Antibody variants against translation initiation factor IF-1

The starting design was an antibody Fv that sat across loops and neighbouring strands of translation initiation factor IF-1 from Ruegeria pomeroyi, touching it with both variable domains. All structures and binding effects described here were computed, not measured.

Target sequence: MAKEDTLEFPGVVKELLPNATFRVELENGHEIIAHTAGKMRKNRIRVLAGDKVQVEMTPYDLTKGRINYRFK

Starting design: VH: QVQLVQSGAEVKKPGASVKVSCKASGYTSISYWIHWVRQAPGQGLEWMGYIYFKNGFTSYHQNFKDRVTMTRDTSISTAYMELSRLRSDDTAVYYCARSEFRRETLEKDEIWGQGTTVTVSS VL: DIVMSQSPSSLSASVGDRVTITCKSSQSLYMRLINKNHFAWYQQKPGKSPKLLIYWASTRASGVPDRFSGSGSGTDFTLTISSLQPEDFATYYCQQKWSQITFGQGTKLEIK

Binder residues are marked VH or VL and numbered sequentially along each chain; unmarked residues belong to the target. VH W33, VH H35, VH Y50 and VL K97 gathered around the target's Y60. VH Y52 and VH R103 met the acidic N-terminal stretch, while the first and third VL loops covered F9, L26, H30 and L62.

The first candidate, VH S99G + VH F101W, was predicted to bind worse than the start. The serine had hydrogen-bonded to Y60, and the phenylalanine had rested against D5, L7 and P59. No reliable pose emerged, so added loop flexibility and crowding by tryptophan both remained possible causes.

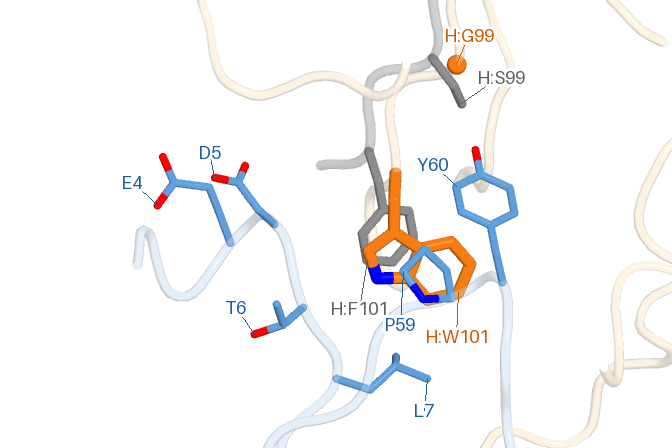
VH S99G + VH F101W near D5, L7, P59 and Y60, with old side chains gray, new ones orange and target residues blue. The close-ups each come from a single predicted structure, whose polar contacts are dashed; the text counts only contacts that most of the models share.

For VL H38Y, the predicted effect was negative. The histidine had hydrogen-bonded to the backbone of P59 and touched L62. The variant could not be placed with confidence, but tyrosine may have been too long to keep that geometry.

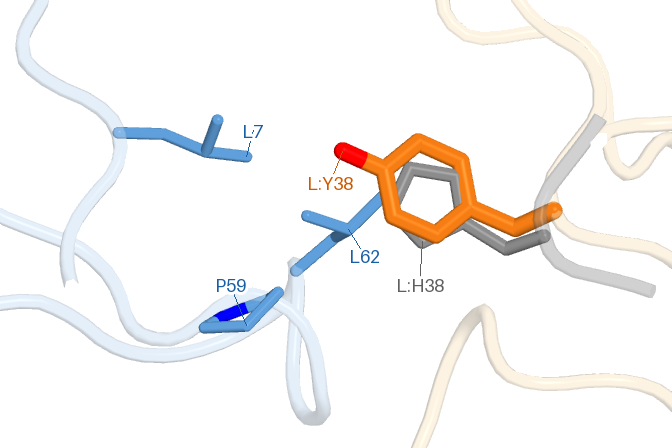
VL H38Y beside L7, P59 and L62.

VH R103H + VL R32S was predicted to bind far worse. VH R103 had made a backbone hydrogen bond with E4 and a salt bridge with E8, whereas VL R32 had only grazed N28. With the new pose uncertain, this candidate alone could not assign the loss to either swap.

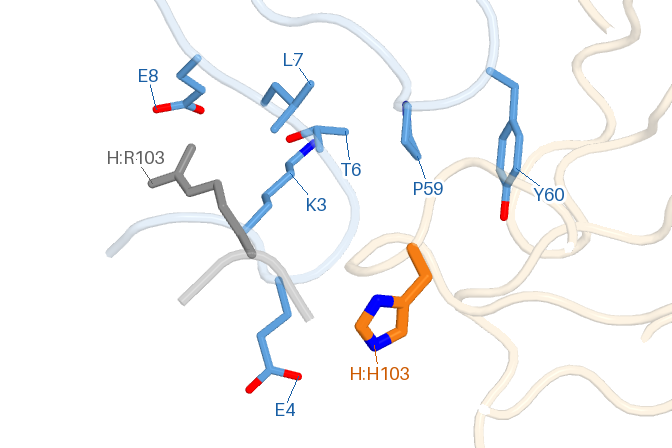
VH R103H, laid onto the earlier pose, near E4, T6 and E8.

Combining VH F101K + VH E104Y had a strongly negative predicted effect. The pair removed a like-charge approach to E4, but also put a charged side chain where a ring had met L7 and P59. Losing that nonpolar contact may have outweighed any relief, although there was no dependable structure to check.

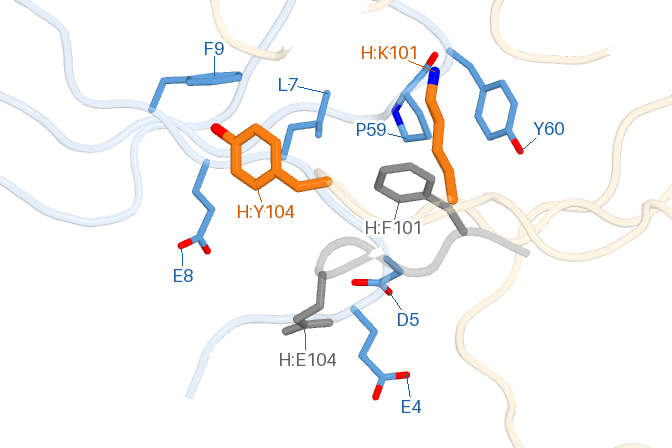
VH F101K + VH E104Y, superimposed on the earlier pose, with E4, D5, L7 and P59.

The single swap VH S99L was predicted to bind worse. It replaced a small hydrogen-bonding partner of Y60 with a larger, branched one. The binding geometry was unresolved, but leucine plausibly crowded the tyrosine.

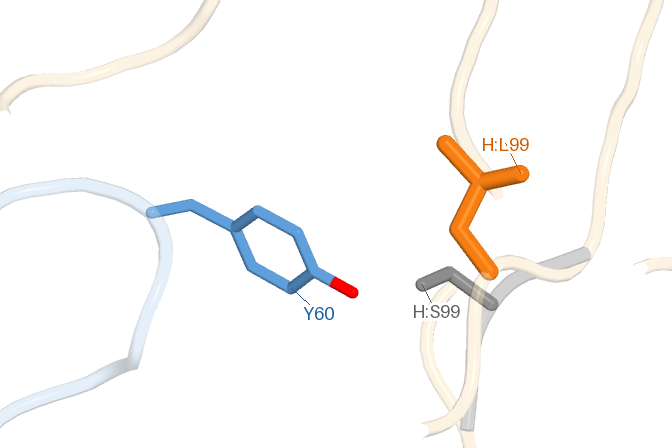
VH S99L beside Y60, laid onto the earlier pose.

On its own, VL R32S was predicted to bind far better and became the best design so far. Where arginine had skimmed N28, serine formed a hydrogen bond to it, while neighbouring VL L33 lost contact with E27. A short polar side chain apparently suited this loop better than a long charged one. The result also pointed to VH R103H as the likely liability in the earlier pair.

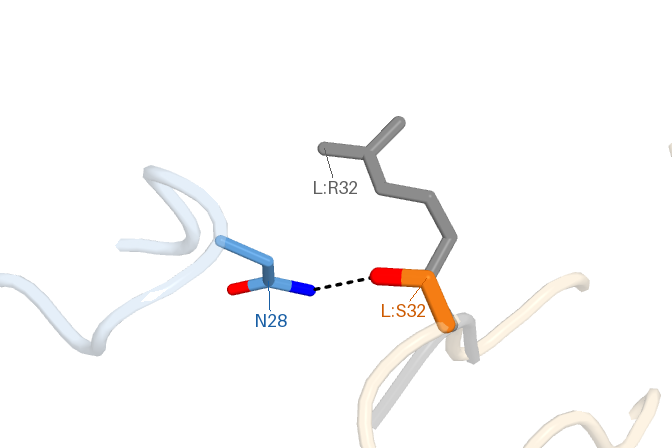
VL R32S next to N28.

Added to that design, VL L33F had a negative predicted effect. Leucine had lain against F9, L26 and N28; phenylalanine kept F9 and L26 but traded N28 for E27. Elsewhere, VL I34 lost L7, VH W33 exchanged D5 for T58, and VH R103 gained T6, suggesting that the larger ring shifted the whole fit.

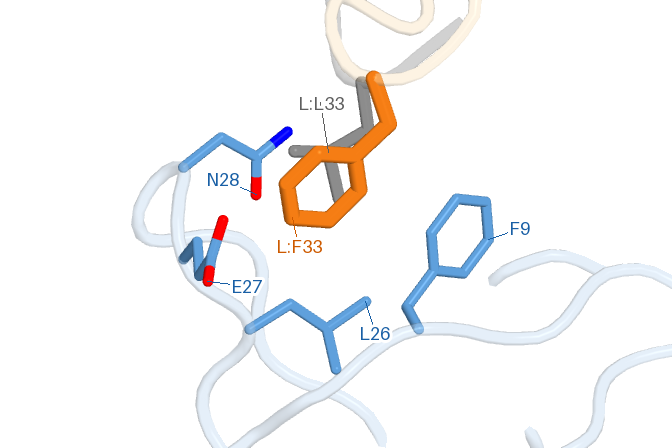
VL L33F among F9, L26, E27 and N28.

The candidate VL W98H + VL S99H was predicted to bind far worse. The tryptophan had covered H30 and L62 and shared a backbone hydrogen bond with L62, while the serine had lightly touched Y60, D61 and T63. Loss of the broad ring was a plausible cause, but the swaps were not separated and no trustworthy pose resulted.

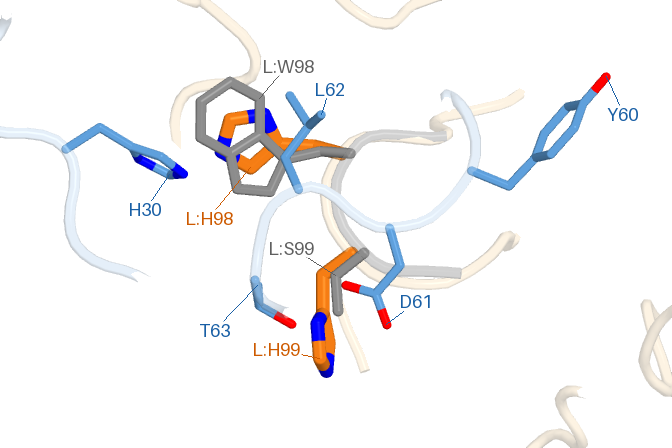
VL W98H + VL S99H, overlaid on the earlier pose, near H30, L62 and T63.

With VH W33L, the predicted effect was strongly negative. This tryptophan in the first VH loop had spanned D5, P59 and Y60, linking two segments of the target. Leucine was probably too small to do the same, though its placement was uncertain.

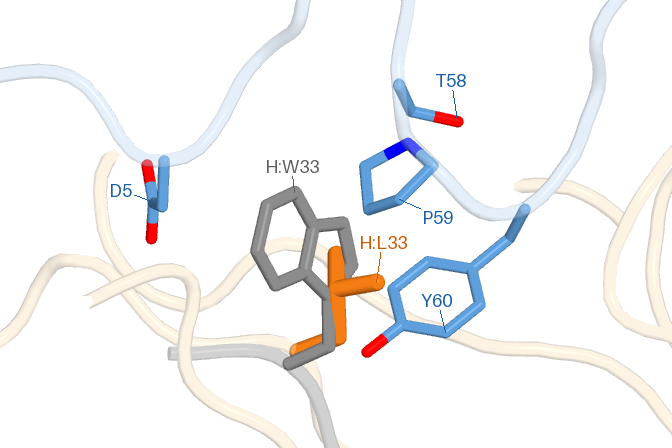
VH W33L, laid onto the earlier pose, with D5, T58, P59 and Y60.

VL K97F was predicted to bind better and was carried forward. Both side chains lay against Y60, but phenylalanine offered an aromatic surface and presumably avoided the cost of partly burying a charge. VL H38 also gained contact with P59 and recovered the hydrogen bond to its backbone seen in the starting design.

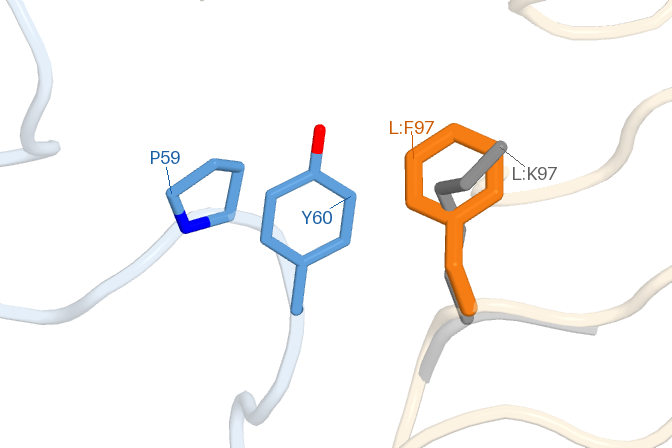
VL K97F beside P59 and Y60.

The predicted effect of VL S99V + VL Q100K was negative. Valine made firmer contact with T63 than serine had, and lysine kept the glutamine's backbone hydrogen bond with Y60. These contacts did not explain the decline.

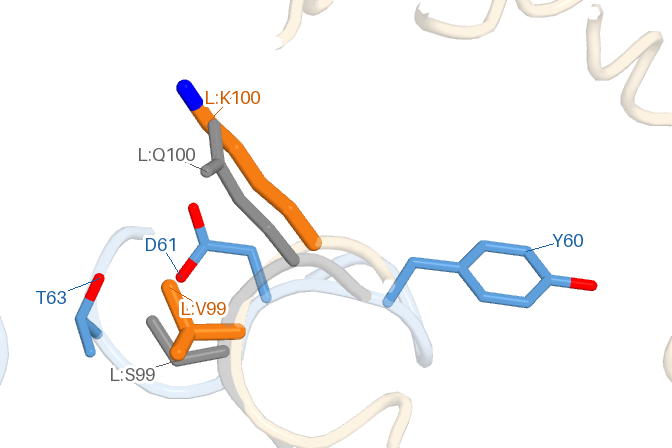
VL S99V + VL Q100K near Y60, D61 and T63.

VL W98R gave a candidate predicted to bind far worse, with no convincing pose. In the best design so far, the tryptophan had rested on H30, L62 and T63. A flexible, charged arginine was probably a poor substitute for its broad ring, a reading consistent with the earlier histidine variant.

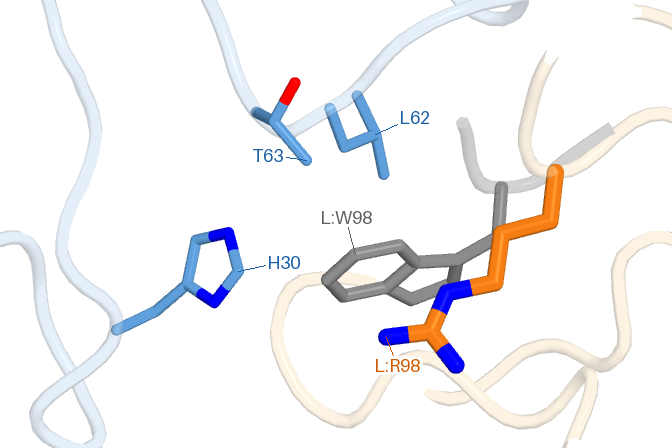
VL W98R, superimposed on the earlier pose, with H30, L62 and T63.

For VL S32Y + VL S99I, the predicted effect was large and negative. Tyrosine leaned on N28 without the serine's hydrogen bond, and isoleucine remained at the fringe of Y60, D61 and T63. VL L33 moved from N28 to E27, and new contacts from VH F101 to T6 and VL M31 to H30 did not compensate. Disruption around N28 seemed the likelier cause, although neither swap was tested alone.

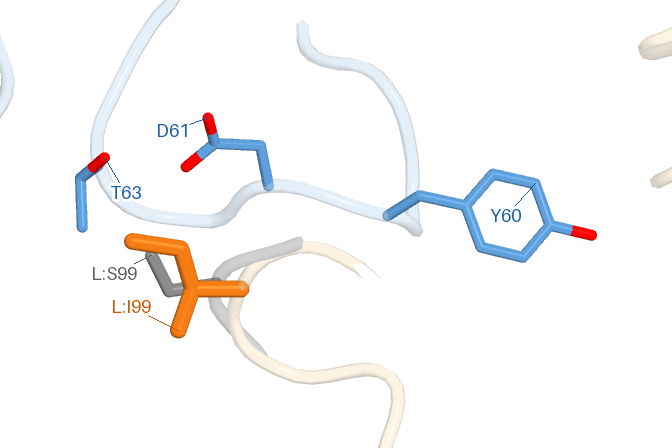
VL S99I near Y60, D61 and T63.

VL F97H left predicted binding about the same, so phenylalanine stayed. Histidine kept the contact with Y60 and added a hydrogen bond to the backbone of P59. Either ring seemed to serve, with the new bond perhaps offsetting the cost of burying a more polar group.

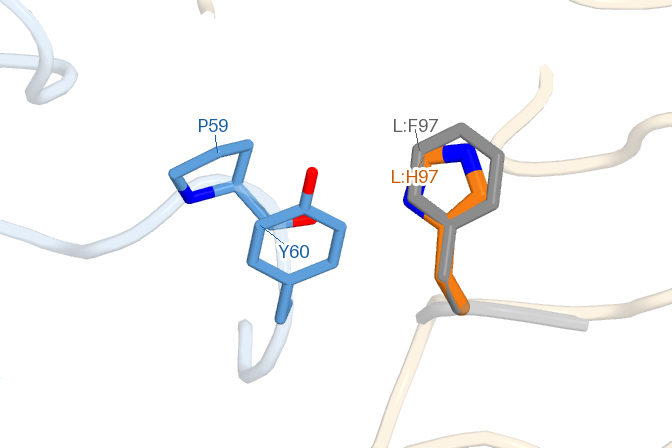
VL F97H beside P59 and Y60.

The pair VH S99A + VH R103Q had a roughly neutral predicted effect and was not kept. Alanine gave up the hydrogen bond to Y60. Glutamine lost the arginine's salt bridge with E8, its hydrogen bond to the K3 backbone and its contact with T6, but still lay against E4 and kept the backbone bond there. The lost interactions therefore appeared dispensable, which suggested that the earlier declines at these positions involved more than missing side-chain bonds.

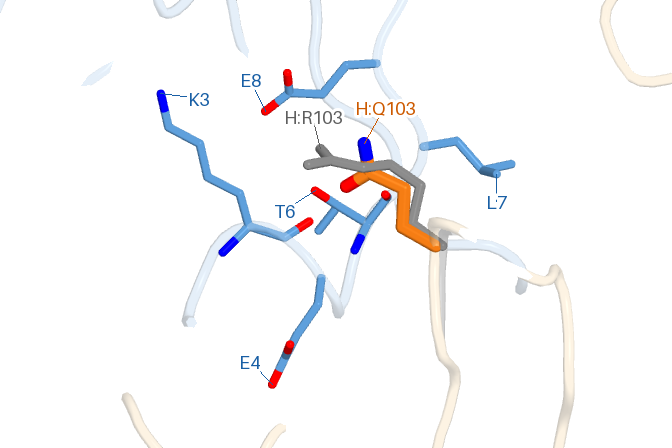
VH R103Q with K3, E4, T6 and E8.

VH K108I + VL M31F had a positive predicted effect and became the best design so far. Isoleucine made less contact with Y60 than lysine had, while phenylalanine kept the methionine's contacts with F9 and L62 and added H30. VH S31 also gained a hydrogen bond to D5, and VH W33 reached T6. Better filling of the nonpolar patch and removal of a charge beside Y60 could each have contributed.

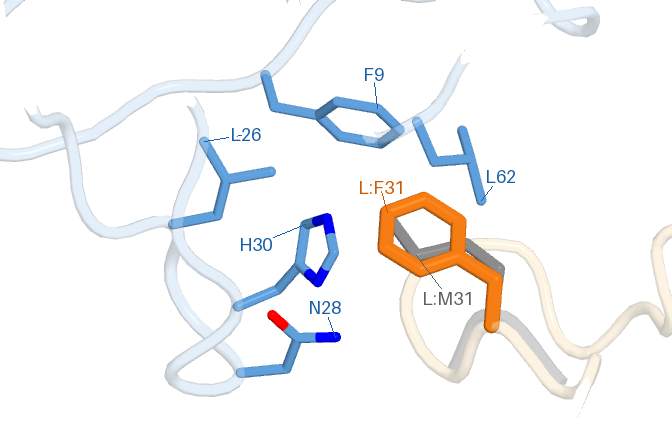
VL M31F among F9, H30 and L62.

With VH E104R, predicted binding was essentially unchanged, and the swap was not retained. Glutamate and arginine alike only brushed E4, so the position was probably too peripheral for its charge to matter much.

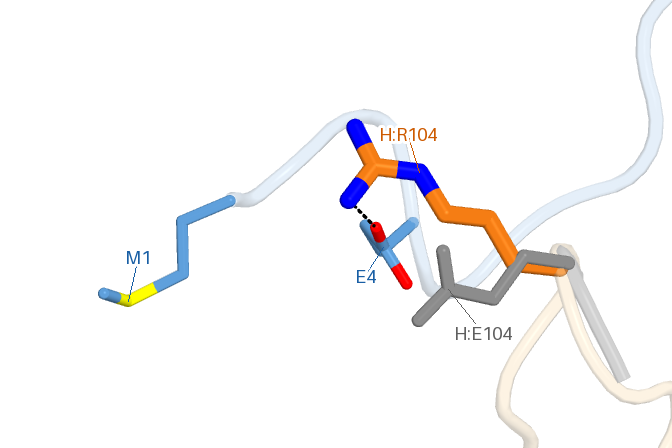
VH E104R near M1 and E4.

The best design overall carried VH K108I + VL M31F + VL R32S + VL K97F. It was predicted to bind far better than the start, and its interface was modelled with confidence.

Final design: VH: QVQLVQSGAEVKKPGASVKVSCKASGYTSISYWIHWVRQAPGQGLEWMGYIYFKNGFTSYHQNFKDRVTMTRDTSISTAYMELSRLRSDDTAVYYCARSEFRRETLEIDEIWGQGTTVTVSS VL: DIVMSQSPSSLSASVGDRVTITCKSSQSLYFSLINKNHFAWYQQKPGKSPKLLIYWASTRASGVPDRFSGSGSGTDFTLTISSLQPEDFATYYCQQFWSQITFGQGTKLEIK

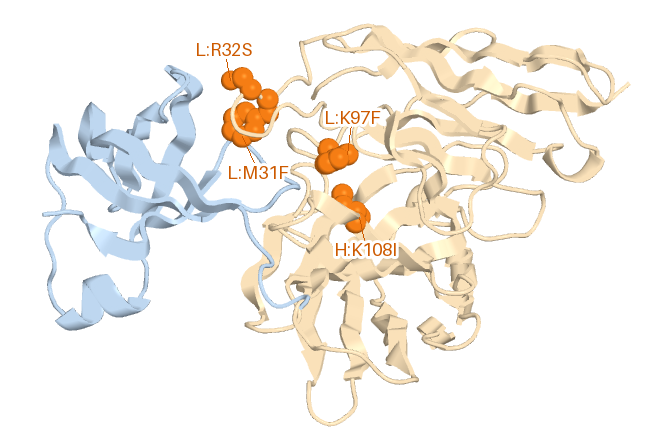
The whole final complex, with the target pale blue, the binder pale orange and side chains that differ from the start as orange spheres.

Taken together, the predictions favored a binder that surrounded the target's P59 to L62 loop with rings. These included tryptophan at VH 33 and VL 98, histidine at VL 38, and phenylalanine or histidine at VL 97. Paired swaps gave more tentative support to phenylalanine at VH 101 and VL 31 and isoleucine at VH 108. Near N28, the preference was for a hydrogen-bonding serine at VL 32 beside a leucine at VL 33. The acidic N-terminal stretch was held by hydrogen bonds from VH S31 and VH Y52 to D5 and from the backbone of VH 103 to E4, with little apparent need for complementary charge. The predictions disfavored replacing either tryptophan with the residues tried, putting lysine at VL 97, and adding bulk at VH 99, VL 33 or VL 38. Larger residues at VL 99 also fared poorly, though only ever alongside another swap.